# Nanobody substitutions against a bacterial plasmid stabilization protein

The target is a bacterial plasmid stabilization protein.

Target sequence: MYKIKIIPHAQKDLDQLEDRIFAKIKNEIINLSKNPRPYGAIKLSNEEGYRIKIEDYKVLYRINDKIKEIFIYRIEHRKEAYR

Starting nanobody (VHH), numbered sequentially along the chain: QVQLQESGGGLVQPGGSLRLSCAASGFTVSDYTMSWVRQAPGEGREWVSSIGSVLGDTYYADSVKGRFTIARDNVKNTLYLLMDSLKSDDTAVYYCARTGRPRGGGIRTYWGQGTQVTVSS

Backbone model:
Amino acid sequence: MYKIKIIPHAQKDLDQLEDRIFAKIKNEIINLSKNPRPYGAIKLSNEEGYRIKIEDYKVLYRINDKIKEIFIYRIEHRKEAYR
Amino acid sequence: QVQLQESGGGLVQPGGSLRLSCAASGFTVSDYTMSWVRQAPGEGREWVSSIGSVLGDTYYADSVKGRFTIARDNVKNTLYLLMDSLKSDDTAVYYCARTGRPRGGGIRTYWGQGTQVTVSS
């Protein structure tokens, strides 16, 4: 199983989510430990990493297969994702 | 009703250690990012450390890295700050804080009453 790390910026992103969407995103992040590339995961073209979409949000993460670690680095609302 | 009660502060010599506790009621500590924030006399509040809501990732201000350890006990619903190698600059009132998630009108942070830590020779 992969070890998941949430970097400080992503933790701040999580802290700003309302409870309902927070619960869904939390579950999807935890599930990445068993399946780092779930069906809906898309490899990013403009930066290193992957994204998964949950409702109007995307979770951005990187995978290091050698050490079996996942780094969650952003959680963005899709309308505001140009930041 | 969210309540946070800090304890464990006191007077200690430089190089000494203390363990602060924050007993929480009205919510589960592991469901929220929990923080320690300190305030020295005549100064603003300074963030010290946080433990994250999802996986319990820990974060530290540069001024305390390697000396302080944040932890939580989900059975006792209690947040801890283990402070080692204390310095006079660590003298402050230490507050436990829960970062709120938005509810219709914004984010609310809940604070305890604080516990005094004094480091003097």

All structures here are predicted, and every binding outcome is computed from their interfaces rather than measured.

## Design 1: R101V

In the binder's CDR3, R101 lies against target L17 and F22 and forms a salt bridge with target D19. With valine in its place, predicted binding is reduced. The complex cannot be modelled reliably, but a short, neutral side chain presumably gives up both the charge pairing and the reach to F22. The starting sequence remains the working design.

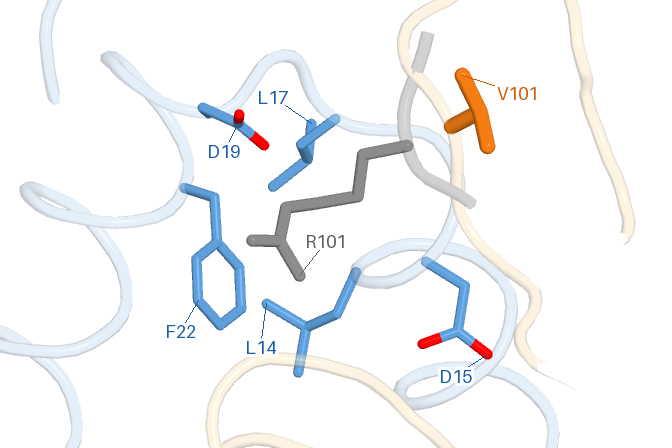
R101V near target L17, D19 and F22, with the old side chain gray, the new one orange and target residues blue. Dashes in these pictures mark polar contacts in a single prediction; a bond that most other predictions lack is treated as absent in the text.

## Design 2: L55D

Aspartate replaces CDR2 residue L55, which rests on I4 and I6 of a target strand. This design is expected to be a weaker binder and is set aside. Its placement on the target is uncertain. A likely cost is pressing a carboxylate against hydrocarbon side chains that cannot replace the water around it.

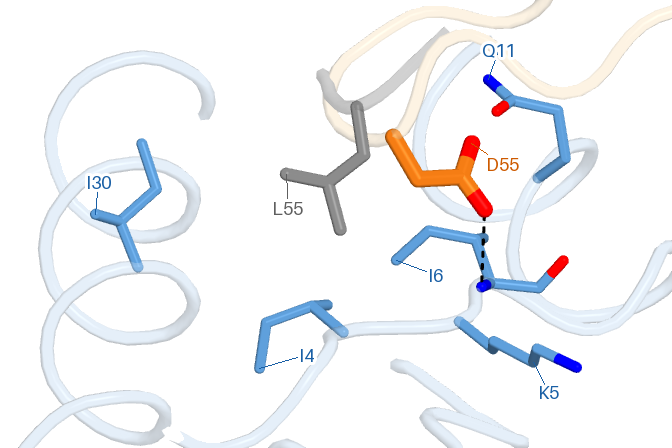
L55D beside target I4, I6 and I30.

## Design 3: T99I

CDR3 residue T99, which sits against target D15, becomes isoleucine. Predicted binding is greatly improved, and T99I enters the working design. I99 meets the same D15, so no new partner explains the gain. Isoleucine keeps the branched shape of threonine while adding nonpolar bulk, which may fill the space better or steady the loop.

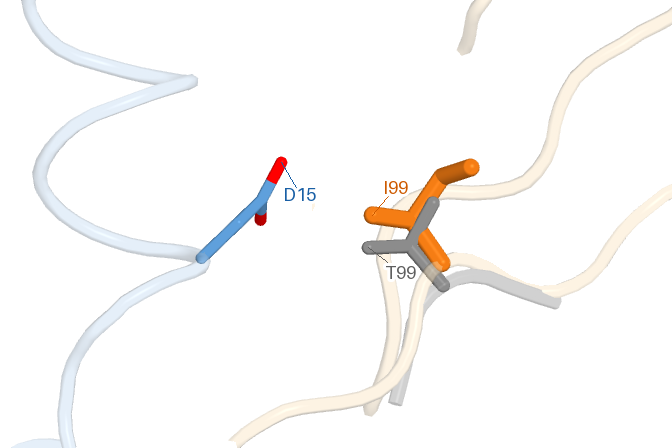
T99I next to target D15.

## Design 4: V54T/Y59I

Both substitutions fall in CDR2. V54 nestles among target I6, L14, F22, K26 and I30, while Y59 hydrogen-bonds to the target I6 backbone and leans on P8 and Q11. The pair sharply reduces predicted binding and is not kept. No dependable bound structure emerges. Threonine may put a hydroxyl in a largely nonpolar pocket, and isoleucine cannot make tyrosine's hydrogen bond, but their effects are not separated.

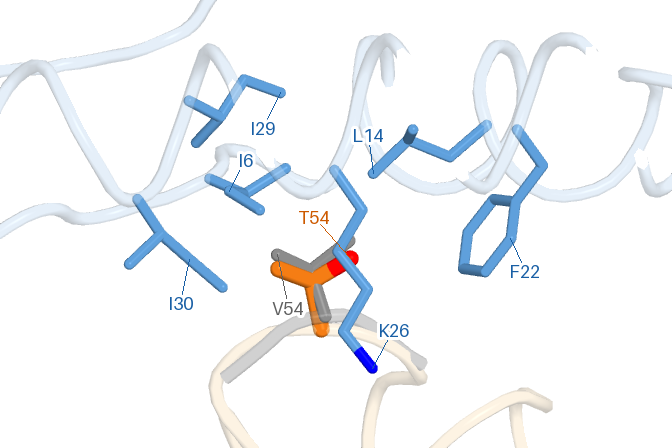
V54T among target I6, L14, F22, K26 and I30.

## Design 5: G52R

G52 in CDR2, only just in contact with target Q11, changes to arginine. A much weaker binder is expected, so glycine stays. The variant has no convincing docked arrangement. Glycine's slight contact may reflect its size more than any spare room, and arginine probably crowds the target around Q11.

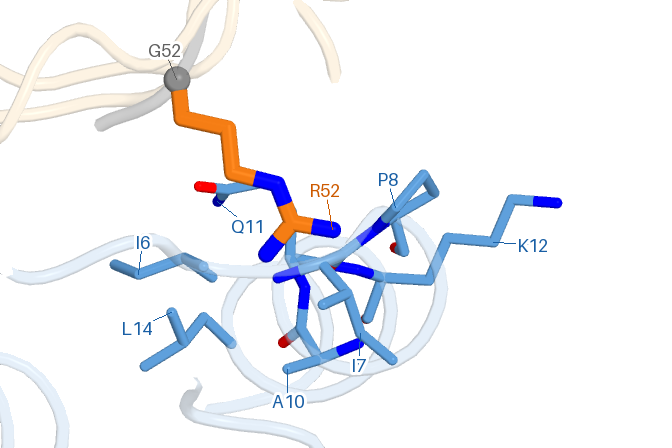
G52R laid onto the working design's pose, near target I6, P8, Q11 and L14.

## Design 6: Y32G/L55F

This design substitutes CDR1 residue Y32, which grazes target D19, and CDR2 residue L55, which now contacts target I4 and I30. Predicted binding is greatly reduced, and neither substitution is carried forward.

G32 makes no consistent contact, while F55 spreads over target I4, I6, I29 and I30. Binder R101 gains a hydrogen bond to the target L14 backbone and binder I107 meets target Q16, but binder V54 loses target I6 and L14, and binder I99 loses target D15. The ring may displace its neighbors, or glycine may loosen CDR1.

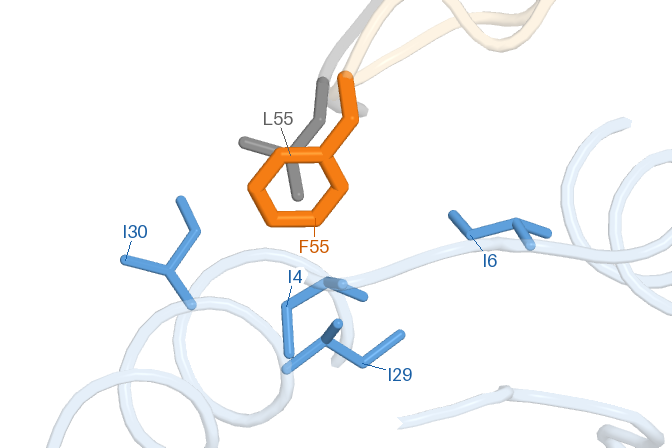
L55F with target I4, I6, I29 and I30.

## Design 7: S30R

Arginine replaces S30, a CDR1 residue that brushes target K26. Predicted binding is essentially unchanged, and the working design keeps serine. R30 has the same marginal contact with K26, suggesting an edge position where a long side chain can point into solvent.

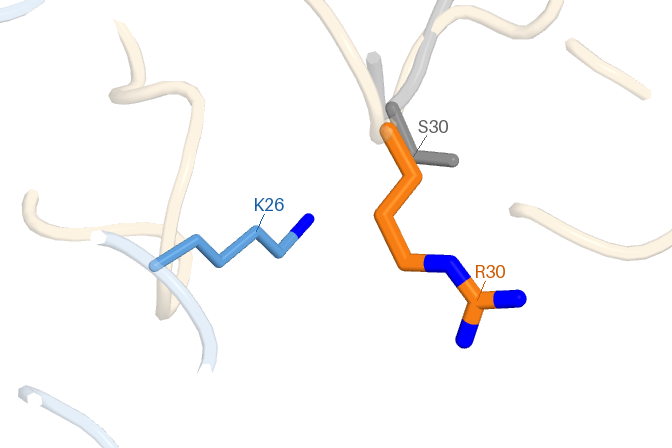
S30R near target K26.

## Design 8: L55D

Aspartate again replaces binder L55, this time in the T99I background, where the leucine touches target I4 and I30. The result is a large reduction in predicted binding, and leucine is retained. The binding geometry is unresolved, but as in design 2, a charge appears poorly suited to this hydrophobic patch.

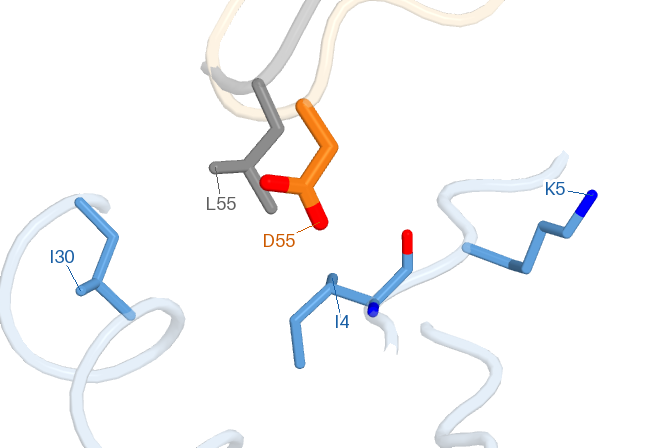
L55D beside target I4, K5 and I30.

## Design 9: I99R

Binder I99, lying against target D15, becomes arginine. This design is expected to bind far more weakly, so I99 stays. Although arginine could in principle pair with aspartate, there is no trustworthy model of the complex to show it. Together with design 3, this suggests that compact nonpolar bulk matters more here than a complementary charge.

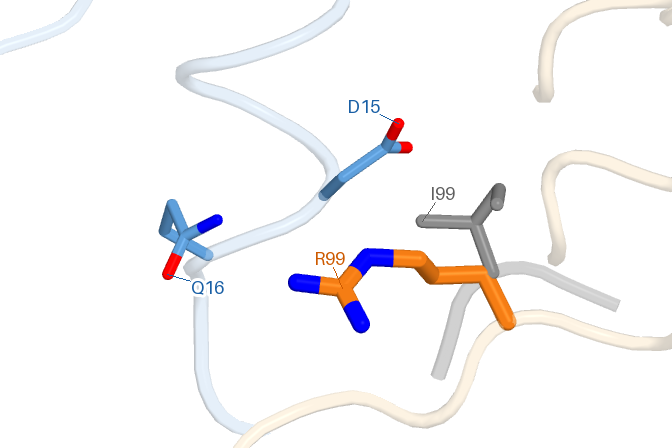
I99R near target D15 and Q16.

## Design 10: R101N

Asparagine takes the place of binder R101, which runs along target D15, L17 and F22 and pairs with the charge of D19. Predicted binding falls steeply, and the substitution is dropped.

N101 forms a backbone-to-backbone hydrogen bond with target D15, and both touches target Q16 and bonds to its backbone. Binder Y32 gains a hydrogen bond to target D19 and binder I107 reaches Q16, but binder P102 loses target Q16, L17 and E18. The new bonds apparently cannot make up for the lost salt bridge and packing.

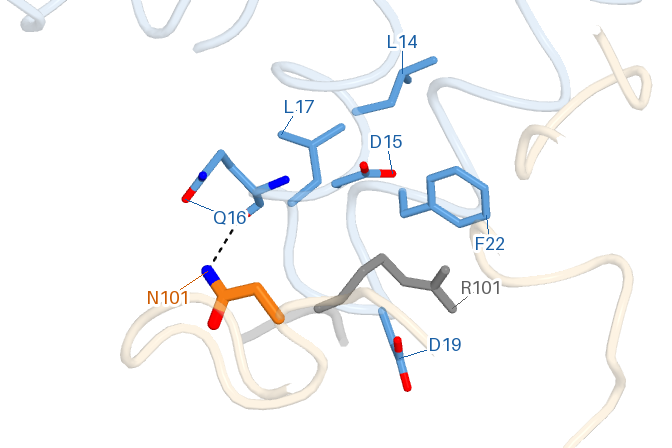
R101N with target D15, Q16, L17, D19 and F22.

## Design 11: S53T/Y59H

In CDR2, S53 hydrogen-bonds to target Q11 and touches F22, and Y59 bonds to the target I6 backbone while covering P8 and Q11. With threonine and histidine at these positions, predicted binding is greatly reduced, and the working design stands. The new contacts cannot be assigned with confidence. An extra methyl may crowd position 53, or histidine may be too short to reach the strand.

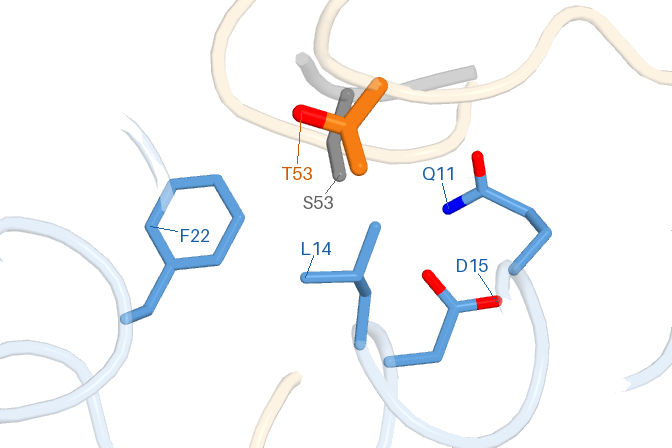
S53T among target Q11, L14, D15 and F22.

## Design 12: Y32F/G100A

Binder Y32 skims target D19, and G100 in CDR3 skims target D15. Changing them to phenylalanine and alanine gives a much weaker predicted binder, which is not kept. F32 has no stable contact, A100 still just reaches D15, and binder P102 loses target E18. These small shifts do not explain so large a drop. Alanine might restrict the shape of CDR3, though the missing tyrosine hydroxyl could also matter.

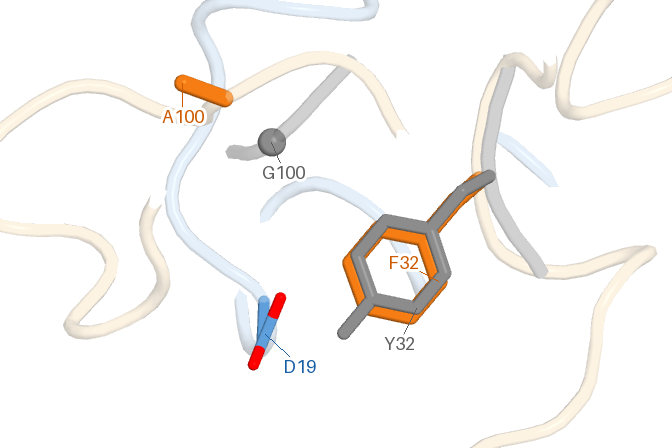
Y32F and G100A, shown with target D19.

## Design 13: S53N

Binder S53, with its hydrogen bond to target Q11 and contact with F22, becomes asparagine. Predicted binding is reduced, so serine remains. N53 keeps both interactions and adds a hydrogen bond from its backbone to target K26, yet binder R101 loses contact with target D15. The larger side chain may shift how the nanobody seats itself.

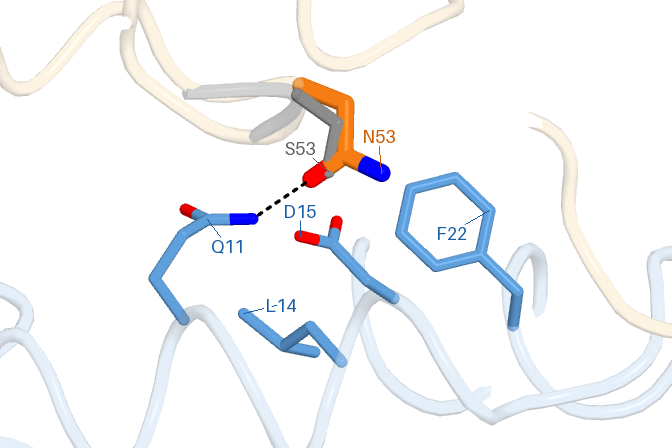
S53N near target Q11, D15 and F22.

## Design 14: V54R/Y59M

Arginine replaces binder V54 in the pocket of target I6, L14, F22, K26 and I30. Methionine replaces binder Y59, the partner of target P8, Q11 and the I6 backbone. Far weaker binding is expected, and both are discarded. The prediction does not settle on a reliable complex. Burying a long, charged side chain and removing tyrosine's hydrogen bond are each plausible causes.

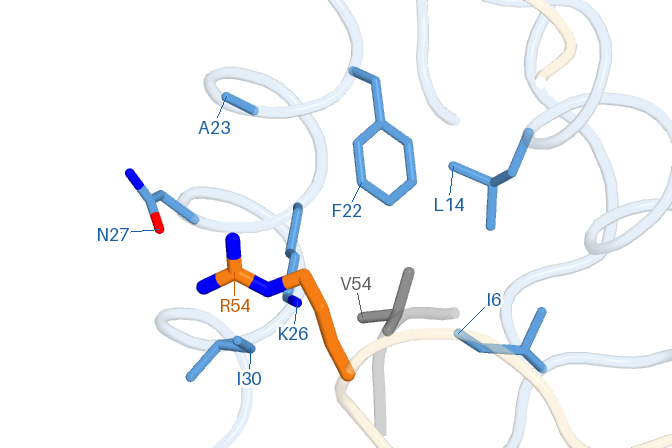
V54R laid onto the working design's pose, among target I6, L14, F22, K26 and I30.

## Design 15: S30R/P102R

Binder S30 lightly contacts target K26, and P102 in CDR3 rests on target Q16, L17 and E18. Making both arginine improves predicted binding, and the working design becomes S30R/T99I/P102R.

R30 still only brushes K26. R102 hydrogen-bonds to the target Q16 backbone, pairs backbone to backbone with L17 and lies against E18, while binder I107 gains contact with Q16. Since S30R alone made little difference, P102R probably supplies the gain. Unlike proline, arginine has a backbone NH and side-chain donors to offer the target's carbonyls.

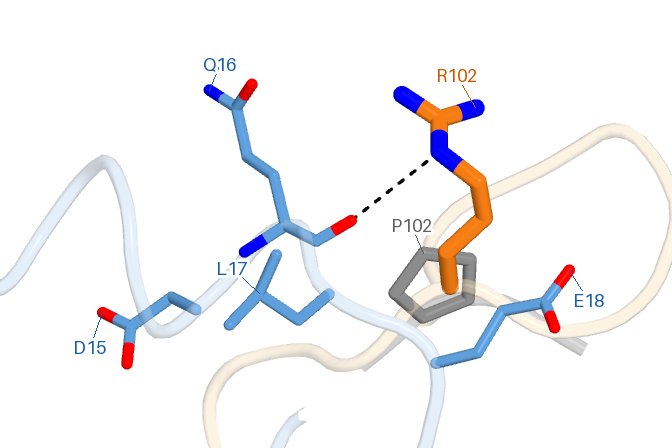
P102R alongside target Q16, L17 and E18.

## Design 16: S53T

Threonine replaces binder S53, which now hydrogen-bonds to target Q11 and K26 through its backbone, bonds to Q11 through its hydroxyl and touches F22. A weaker binder is predicted, and serine is kept.

T53 holds Q11 and F22 but loses the K26 bond. Binder R101 and G106 gain backbone bonds to target D15 and Q16, while binder V54, L55 and I99 lose target F22, I30 and D15, respectively. As with asparagine, added bulk seems to disturb the surrounding fit.

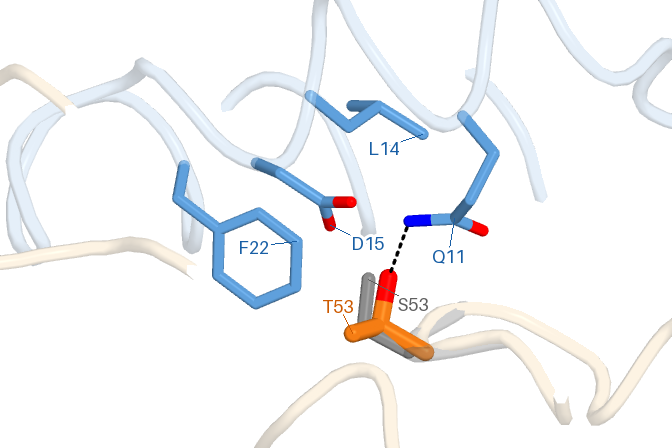
S53T beside target Q11, L14, D15 and F22.

## Design 17: D57N

D57 in CDR2 sits against target I6 and hydrogen-bonds to its backbone. Converting it to asparagine reduces predicted binding, so D57 stays. N57 only grazes target I4, K5 and I6, and binder S53 loses its backbone bond to target Q11. The carboxylate is probably a better acceptor for the strand's NH than a neutral amide.

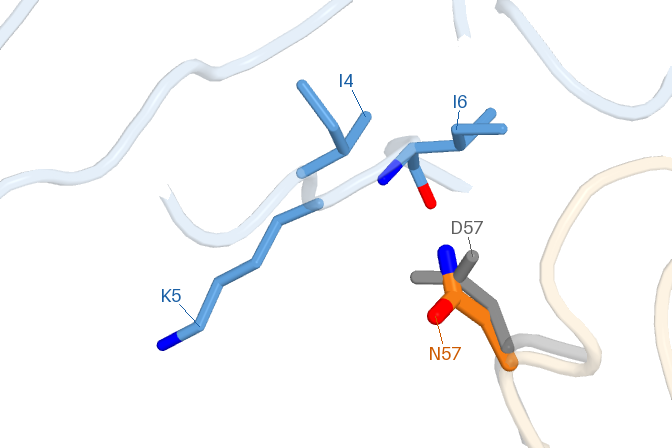
D57N next to target I4, K5 and I6.

## Design 18: Y59F/R101K

Phenylalanine replaces binder Y59, which contacts target P8 and Q11 and bonds to the I6 backbone. Lysine replaces binder R101, which contacts target D15, L17 and F22 and pairs with D19. Predicted binding is greatly reduced, and neither is adopted. No reliable placement is found, although ring and charge are both preserved. The tyrosine hydroxyl, arginine's flat guanidinium group, or both may be needed.

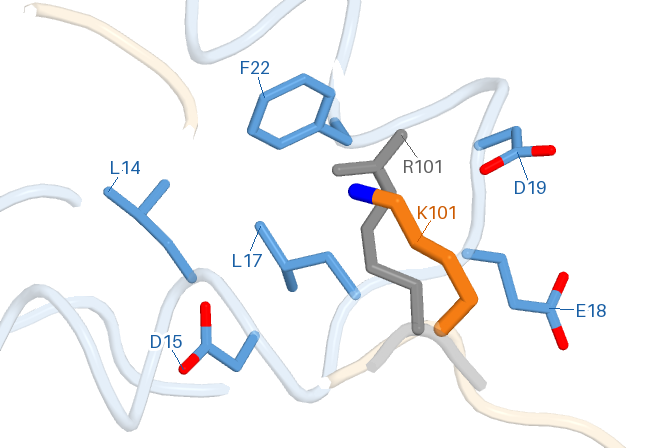
R101K with target D15, L17, D19 and F22.

## Design 19: T33K/L55W

CDR1 residue T33, hydrogen-bonded to target Q11 and D15, becomes lysine. Binder L55, against target I4 and I30, becomes tryptophan. The design is expected to be a much weaker binder and is set aside.

K33 touches Q11 and D15, trading the hydrogen bonds for a salt bridge to D15, and W55 covers target I4, I6, K26, I29 and I30. Meanwhile binder S53 loses target F22 and K26, and binder V54 loses target I6. Either larger residue could be pushing CDR2 out of position.

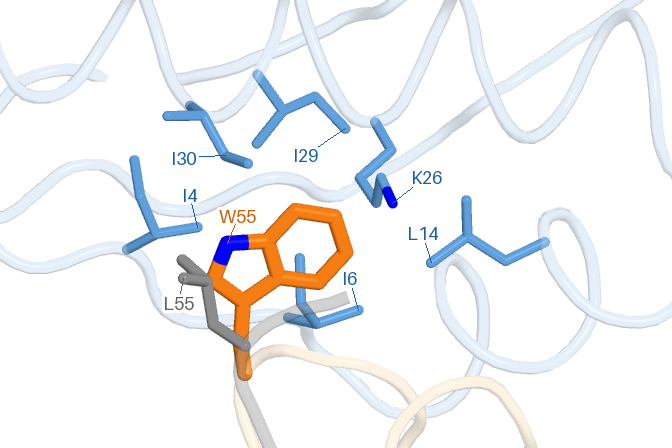
L55W among target I4, I6, K26, I29 and I30.

## Overall best: S30R/T99I/P102R

Design 15 ranks highest, with predicted binding greatly improved over the start and a confidently modelled interface.

Final sequence: QVQLQESGGGLVQPGGSLRLSCAASGFTVRDYTMSWVRQAPGEGREWVSSIGSVLGDTYYADSVKGRFTIARDNVKNTLYLLMDSLKSDDTAVYYCARIGRRRGGGIRTYWGQGTQVTVSS

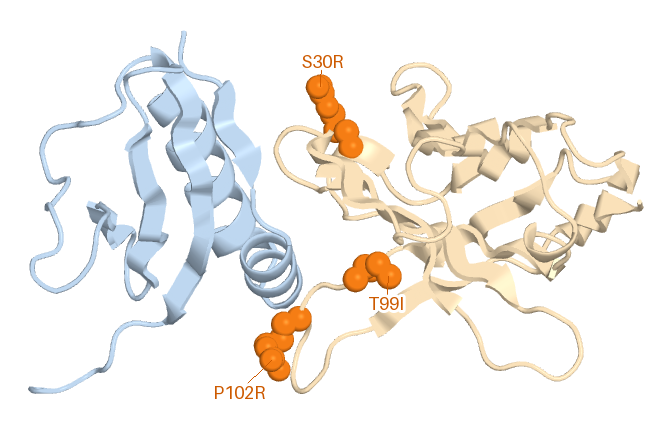
The final complex, with the target pale blue, the binder pale orange and the S30R, T99I and P102R side chains as orange spheres.

## What this target wants from a binder

The predictions favor a closely fitted CDR2, with glycine at 52, serine at 53 and the aliphatic V54 and L55 on the hydrophobic surface around target I4, I6, F22 and I30. Binder D57 and Y59 hydrogen-bond to the target I6 backbone. In CDR1, T33 bonds to target Q11 and D15, and the untested D31 forms a salt bridge with target K26 in the final model. Binder T33, V54 and Y59 were changed only in paired substitutions, so their individual importance is less certain.

In CDR3, the predictions favor isoleucine at 99, arginine at 101 to span target F22 and D19, and probably arginine at 102 to bond with the backbone of target Q16 and L17. Binder position 30 accepts serine or arginine.

They disfavor a negative charge at 55, an amide at 57, added bulk at 52 or 53, arginine at 99 and short side chains at 101. Designs with large aromatics at 55 also fare poorly, though each carries another substitution. New contacts at one position appear to be worth little when neighboring residues lose theirs.